Side-chain edits in a nanobody directed at a 2'-5' RNA ligase family protein

The site on this target, a 2'-5' RNA ligase family protein from Pseudomonadota, posed a problem of mixed chemistry. Arginines, lysines and histidines lay among nonpolar side chains and exposed backbone, and a binder had to replace the water around the polar groups it covered. The structures, like every effect on binding described here, came from computational prediction and not from laboratory measurement.

Target sequence: MSGQMSLDGFADAVPTDRLFFAVFPDTEASAAIAYPAEEVGRQHGLRGTPLRRDRPHITLHHLGDYAGLPAAVVEQAQRAATKMMAAPFEVRFDRVKSFGGHAQKKPCVLVGAAGDTPLQRLRRQLGECLIHAGLRQRVTRDFTAHVTLRYERVALPEQAVATIMWTVREFALVHSLLGQTRHERLRTRTLAD

Starting nanobody (VHH): QVQLVESGGGLVQAGGSLRLSCAASGNIDSLNSMGWYRQTPGSQRELVATILMAIGRPAGNTNYVDSVKGRFTISGDNAKNTVYLQMSSLKPEDTAVYYCNLEEYFPDPPGEEEYWGQGTQVTVSS

Modelled complex:
């Protein structure tokens, strides 16, 4: 008996939980980010002024989408976070552009300088800590620090915007509850001088 | 790209019922959440109910604000990208503009995008 109407296993579960590390702009920077987000919406002819979304953020590492929050992955991620050693630093973003790779919906993002920035170093250190905590398969090598503003069908040309800066004083392990439109911070690490 | 069309609002007496619907047009192949928020003048929009939607899967995983639990029911039709809000035992404090919301989730890079309808008035008279 090689086939059956019902499928074996549990492959049909819809992900409900997203787990990632992030930094968040402060209140002033979050307000400043709203302008390029609105300007991109005008350029693409969207109806009216969109309501503000959840607070903008920079994703450091996406650890996965799950049907149920996996305790083992959370514990490994929290261990990685405890090993982190970094002082506060400034971040600087001054351009918007589209990322490629998605045929129907391209991320329109706020970006800053390329190269070896303190944020790049924080992200790299966290990746190393994640590997040592047993999450090697969740760590990617390429990283372009960005804040996603919108998704659009048509790519925008790269263009300068007024510089947005803030001091990164913490990073967080975030649990996003898909279908509930909220993020929960499972752990926040304060960066120390 | 995504457009949301609401219907079903109106005037009803306290204790009555209404059914709102919201149809999403456009290309939605992704995991998404659809639902309803409401707003009275001078207040922020408040979540009323949401439901998780995915092509090829039953709609499920609902969330409600406490004040409507047991009185409102959200349901979804994935084939039509449509959600319904059955409102029962309506109270004057349910009077508001009800806005359909869709949040689309993307896996790579991880992120989300949000869309709003134009709103439909619900008025519950005493």
């Amino acid at each position: 008996m090689s086939g059956q109407m019902s499928l074996d296993g549990f492959a049909d579960a819809v992900p409900t939980d997203r787990l990632f590390f992030a930094v968040f702009p402060d209140t002033e920077a979050s307000a400043a980010i709203a302008y390029p987000a609105e300007e991109v919406g005008r350029q693409h002819g969207l109806r009216g002024t969109p309501l503000r979304r959840d607070r903008p953020h920079i994703t450091l590492h996406h650890l996965g989408d799950y049907a149920g929050l996996p305790a083992a992955v959370v514990e490994q991620a929290q261990r990685a976070a405890t090993k982190m050693m970094a002082a506060p630093f400034e971040v600087r973003f001054d351009r918007v552009k589209s990322f490629g790779g998605h045929a129907q919906k391209k991320p329109c993002v706020l970006v800053g300088a390329a190269g070896d920035t303190p944020l790049q170093r924080l992200r790299r250190q966290l990746g190393e800590c994640l590997i040592h905590a047993g999450l090697r398969q969740r760590v990617t090598r390429d990283f372009t620090a960005h804040v996603t503003l919108r998704y659009e069908r048509v790519a925008l040309p790269e263009q300068a915007v007024a510089t947005i800066m803030w001091t990164v004083r913490e990073f967080a392990l975030v649990h996003s509850l898909l279908g509930q439109t909220r993020h929960e911070r499972l752990r926040t690490r304060t960066l120390a001088d | 790209q995504v457009q949301l069309v609401e219907s079903g609002g109106g005037l009803v007496q306290a204790g009555g019922s209404l059914r709102l619907s919201c149809a999403a047009s456009g290309n939605i192949d992704s995991l998404n959440s659809m639902g309803w928020y409401r707003q009275t003048p001078g207040s922020q929009r408040e979540l009323v109910a949401t439901i998780l939607m995915a092509i090829g899967r039953p709609a499920g995983n609902t969330n409600y604000v406490d004040s409507v639990k047991g009185r409102f029911t959200i349901s979804g039709d994935n084939a039509k990208n449509t959600v319904y809000l059955q409102m029962s035992s309506l109270k004057p404090e349910d009077t508001a503009v009800y806005y359909c919301n869709l949040e689309e989730y993307f896996p790579d890079p991880p992120g989300e995008e949000e869309y709003w309808g134009q709103g439909t008035q619900v008025t519950v008279s005493s």

Residues were numbered sequentially along each chain, with no antibody numbering scheme. All edits were to the nanobody, and each variant was made from, and compared with, the best design up to that point, called the working design.

(1) G111->Y replaced a CDR3 glycine whose backbone hydrogen-bonded to target R18. The modelled interaction got weaker, and the edit was dropped. The tyrosine lay along target T148, L149, R150 and Y151 and bonded to the L149 backbone, but the bond to R18 was gone. Accommodating the ring probably pulled the loop away from that anchor.

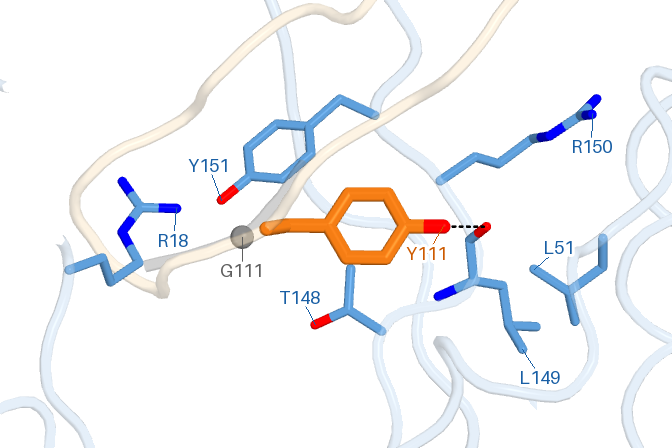
G111->Y near target R18 and T148 to Y151, with the old side chain gray, the new one orange and target residues blue. Dashes in these pictures mark polar contacts in a single prediction; the text follows the consensus of the predictions, so the two can differ.

(2) D108->N removed the charge from a CDR3 aspartate that had no lasting contact with the target. Predicted binding was essentially unchanged, and D108 stayed. The asparagine found no partner either, so this charge appeared to matter little.

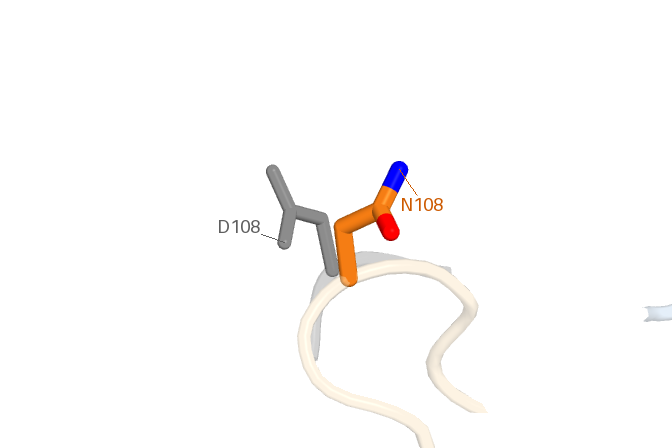
D108->N, with the old binder laid onto the new pose and no target residue close enough to draw.

(3) N27->Y enlarged a CDR1 residue that only brushed target Q104 and K105. This variant was expected to be a stronger binder and became the working design. The tyrosine rested against target H102 and Q104, while its backbone hydrogen-bonded to K105. A broad ring could plausibly cover a part of this loop that asparagine had been too small to reach.

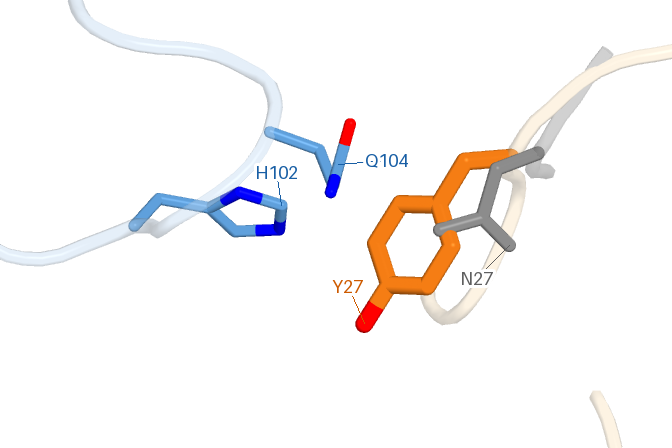
N27->Y beside target H102 and Q104.

(4) L52->M/P107->R changed a CDR2 leucine lying against target L178 and G179, and a CDR3 proline that grazed target R18 and H62. The modelled interaction got stronger, and both edits were carried forward. M52 sat against target V14 and L178, while the new arginine made only glancing contact with target Q4, R18 and D65. A flexible methionine may have suited the nonpolar patch, and arginine offered a charge complementary to D65, but neither edit was tested alone.

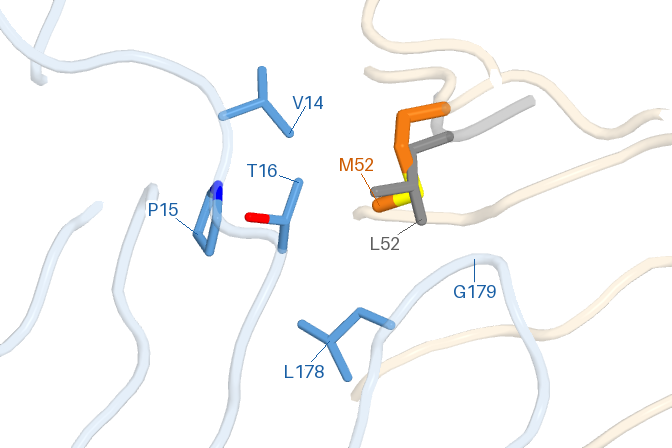
L52->M among target V14, P15, T16, L178 and G179.

(5) Y27->N/E112->V restored the CDR1 asparagine in place of the ring on target H102 and Q104, and replaced a CDR3 glutamate hydrogen-bonded to target H183. The result was expected to be a weaker binder, so neither edit was kept. N27 touched target R153 and bonded through its backbone to K105, and V112 scarcely reached target R18. Nanobody P109 and P110 gained contacts, yet these apparently did not offset the lost ring packing and H183 bond, whose separate costs could not be resolved here.

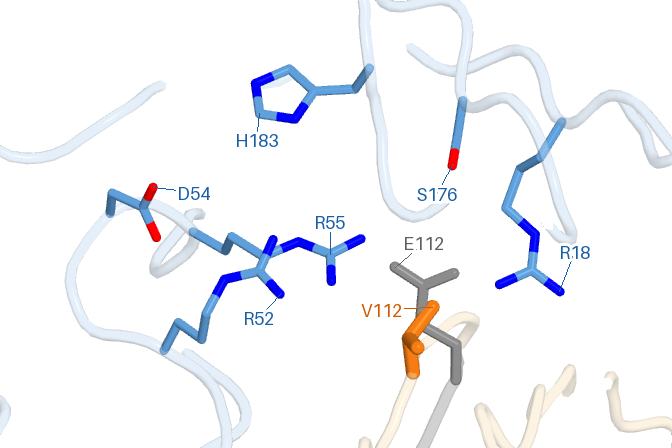
E112->V near target R18, R55, S176 and H183.

(6) E114->I put a branched hydrocarbon in place of a CDR3 glutamate in faint contact with target R52, R53 and T181. The modelled interaction held about level, and the working design stood. The isoleucine leaned on target R55, and nanobody E103 gained a hydrogen bond to target T181. The loosely engaged glutamate had presumably offered little to lose.

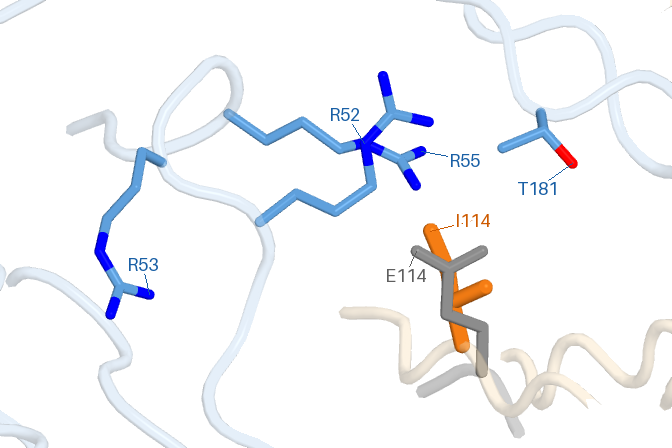
E114->I near target R52, R53, R55 and T181.

(7) G111->D gave an acidic side chain to the CDR3 glycine whose backbone bonded to target R18. Expected binding stayed about the same, and the glycine was retained. Aspartate preserved the R18 bond, added one to target T148, and packed against T148 and Y151. Together with variant 1, this suggested that the position could accept a side chain provided the backbone bond survived.

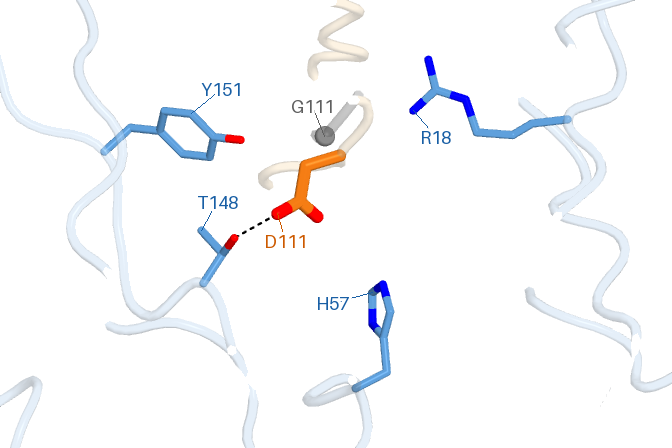
G111->D with target R18, H57, T148 and Y151.

(8) S30->K lengthened a CDR1 serine that had no stable target contact. No appreciable change in binding was predicted, and the edit was set aside. The lysine also stayed unengaged, probably in solvent. Elsewhere nanobody Y27 settled against target K105 and nanobody A54 against target V14, without evident benefit.

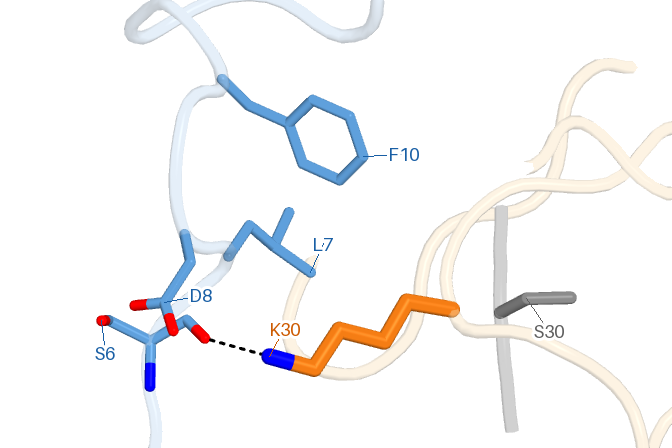
S30->K with target S6, L7, D8 and F10.

(9) E113->Y replaced a CDR3 glutamate that formed a salt bridge with target K105 and lay against Y151. The modelled interaction got much weaker, and the variant was discarded. The tyrosine touched target Y151 and T49 and bonded to the T49 backbone, but the pose shifted and nanobody N63 lost its hydrogen bond to target Q180. Losing the charge pair while adding bulk probably disturbed the seating of the whole nanobody.

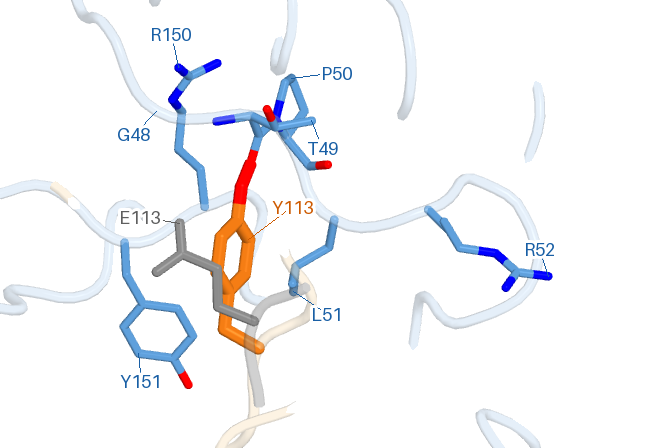
E113->Y near target T49, P50, R150 and Y151.

(10) M53->R introduced a positive charge at a CDR2 methionine with no persistent target contact. The variant was expected to be a stronger binder and took over as the working design. The arginine made no persistent contact either. Nanobody Y27 gained packing on target K105, but that had also occurred in variant 8 without benefit, so the contacts did not explain the improvement.

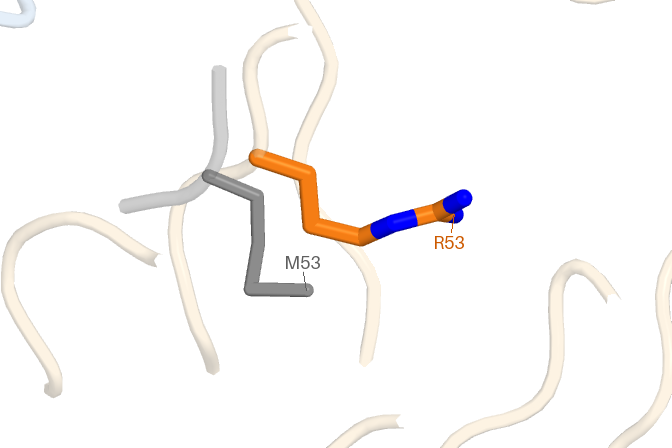
M53->R, with no target residue close enough to draw.

(11) E114->I was tried on the updated working design, where this CDR3 glutamate lay against target R52 and formed a salt bridge with R55. The modelled interaction was again largely unaltered, and E114 remained. The isoleucine packed against target T181, to which nanobody E103 gained a hydrogen bond, while nanobody R107 lost a salt bridge with target D65. Gains and losses may have cancelled, and the charge pair at position 114 appeared dispensable.

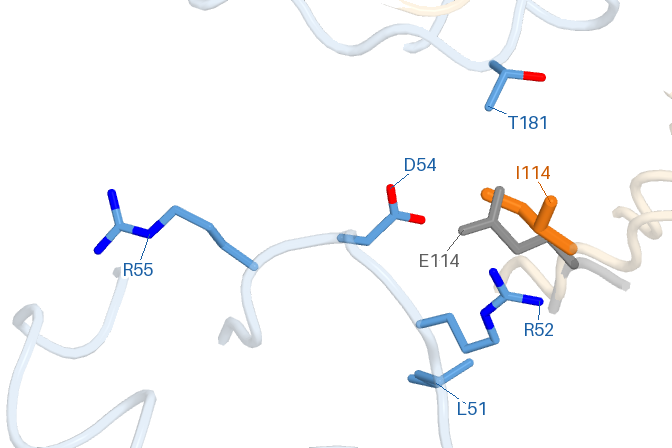
E114->I with target R52, D54, R55 and T181.

(12) Y115->G removed a CDR3 side chain that hydrogen-bonded to target K105. A weaker binder was expected from this edit, which was not adopted. Glycine made no lasting contact, although nanobody E103 gained a bond to target T181. The likely costs were the missing partner for K105 and greater flexibility at the base of CDR3.

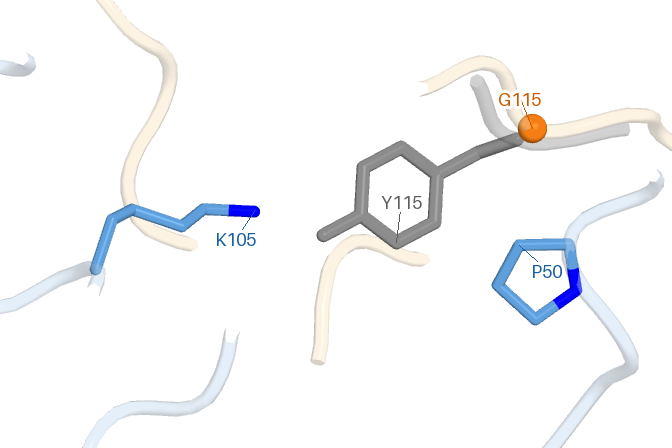
Y115->G near target P50 and K105.

(13) S33->D placed a carboxylate at a CDR1 serine in light contact with target G179. The variant was expected to be a much weaker binder and was rejected. The prediction gave no reliable pose, so new contacts could not be assigned. One possible cause was crowding a charge against the target's L178 to Q180 turn, which had no positive side chain to compensate it.

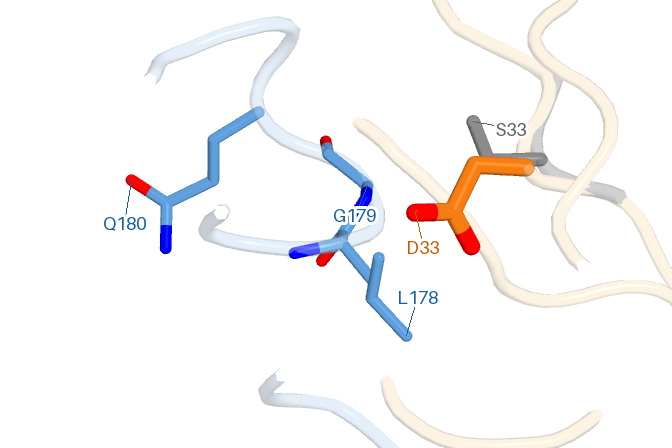
S33->D beside target L178, G179 and Q180, with the variant laid onto the earlier design's pose.

(14) Y27->F removed the hydroxyl from the CDR1 ring, which hydrogen-bonded to target H102 and packed against H102, Q104 and K105. The modelled interaction was comparable, and tyrosine stayed. Phenylalanine preserved that packing and bonded through its backbone to K105, while nanobody R57 lost its bond to the target A11 backbone. The advantage over asparagine therefore seemed to come from the ring more than the hydroxyl.

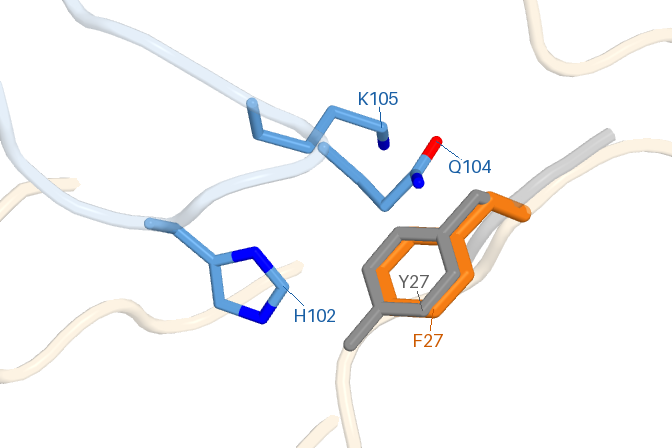
Y27->F against target H102, Q104 and K105.

(15) E104->K reversed the charge of a CDR3 residue that formed a salt bridge with target K105. The modelled interaction got far weaker, and the glutamate was kept. The new lysine had no stable contact. Nanobody D29 paired with K105 instead, but nanobody Y27 left target H102 and nanobody E103 lost its packing on target T181. Repulsion between the two lysines probably unsettled the neighbouring contacts.

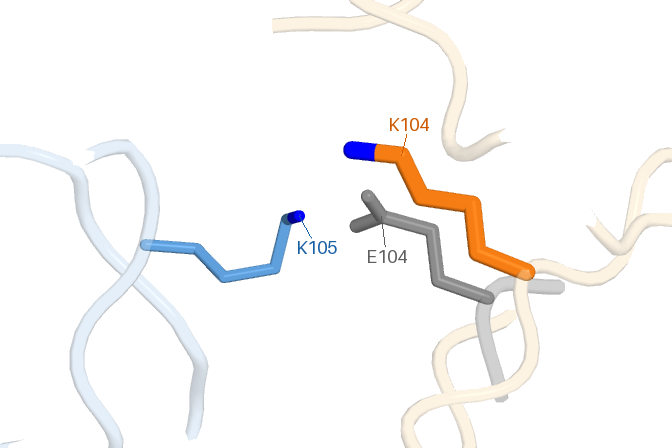
E104->K with target K105.

(16) R57->H shortened a CDR2 arginine that hydrogen-bonded to the backbone of target A11 and A13. The variant was expected to be a weaker binder and was not carried forward. Histidine held no steady contact, and nanobody Y27 lost its bond to target H102 and its packing on K105. Histidine presumably lacked the reach and multiple donors that let arginine engage those backbone carbonyls.

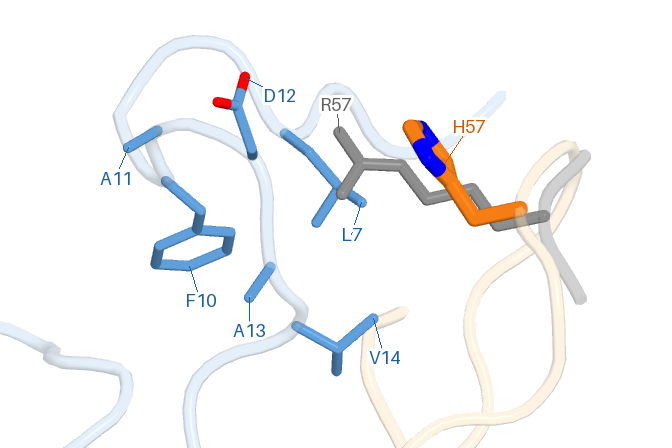
R57->H near the target stretch from F10 to V14.

(17) F106->I replaced a CDR3 ring that lay against target K105 and Y151 while its backbone bonded to R18. Predicted binding hardly moved, and F106 was retained. Isoleucine kept the R18 bond and Y151 contact but not the K105 packing. Nanobody R57 and R107 also lost their respective links to target A11 and D65. An aliphatic side chain seemed sufficient while the backbone stayed anchored.

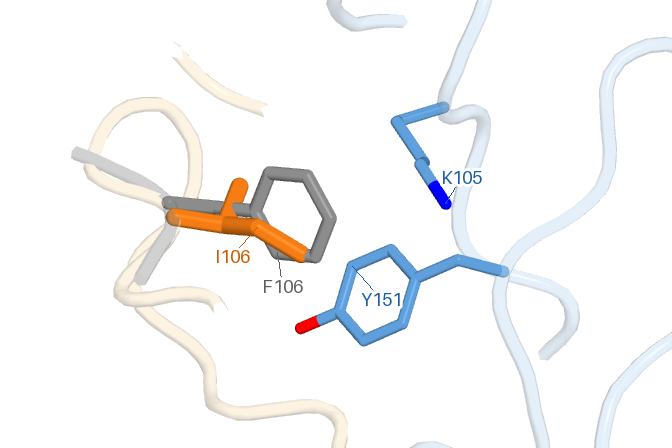
F106->I with target K105 and Y151.

(18) E112->L replaced a CDR3 glutamate that formed a salt bridge with target R55, hydrogen-bonded to S176 and H183, and packed against H183. The modelled interaction got weaker, leaving the working design as it was. Leucine made only a backbone bond to target Y151, and nanobody Y27 lost its H102 bond and K105 packing. Consistent with variant 5, this polar cluster appeared to need a carboxylate's charge and hydrogen bonding, which a hydrocarbon could not supply.

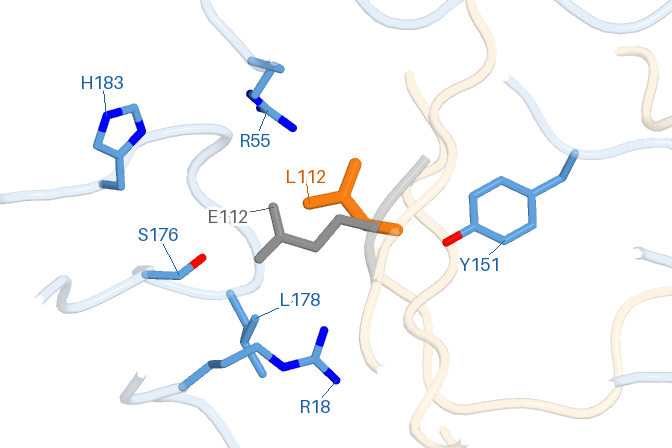
E112->L near target R18, R55, Y151, S176 and H183.

The best design overall was variant 10, carrying N27->Y/L52->M/M53->R/P107->R. It was expected to be a much stronger binder than the starting nanobody, and its interface was predicted with confidence.

Final sequence: QVQLVESGGGLVQAGGSLRLSCAASGYIDSLNSMGWYRQTPGSQRELVATIMRAIGRPAGNTNYVDSVKGRFTISGDNAKNTVYLQMSSLKPEDTAVYYCNLEEYFRDPPGEEEYWGQGTQVTVSS

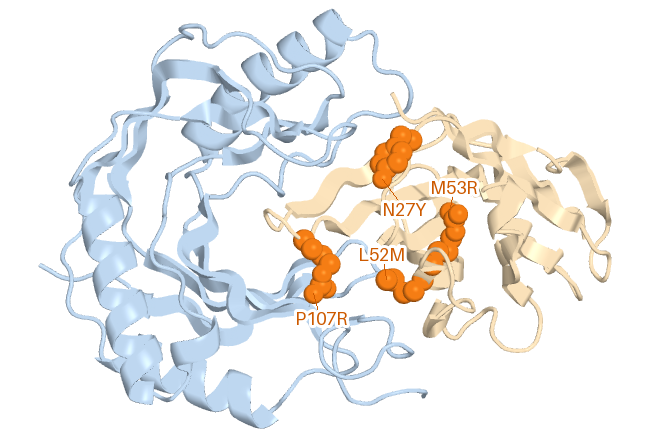
The whole final complex, with the target pale blue, the nanobody pale orange and side chains that differ from the start as orange spheres.

The predictions favored a binder that surrounded target K105 with partners: glutamate at nanobody position 104, tyrosine at 115, and an aromatic ring at 27 that also covered target H102 and Q104. They also favored glutamate at 113, against target Y151, glutamate at 112, facing target R55, S176 and H183, and arginine at 57 for the target's A11 and A13 backbone. Nanobody positions 106 and 111 held target R18 through their backbones, and tolerated isoleucine and aspartate, respectively.

Around target L178 to T181, the modelled interface relied on nanobody Y37, T50 and Y105, which were never varied, with a small neutral serine favored at 33. M52 and R107 were favored only as a pair, and R53 for no visible reason, while nanobody positions 30, 108 and 114 were indifferent to the edits tried.

The predictions most strongly disfavored a positive charge at 104, an acid at 33 and tyrosine at 113. They also went against a bulky ring at 111, a hydrocarbon at 112, histidine at 57 and glycine at 115. In general, they favored adding packing only where the key charge pairs and backbone bonds stayed in place.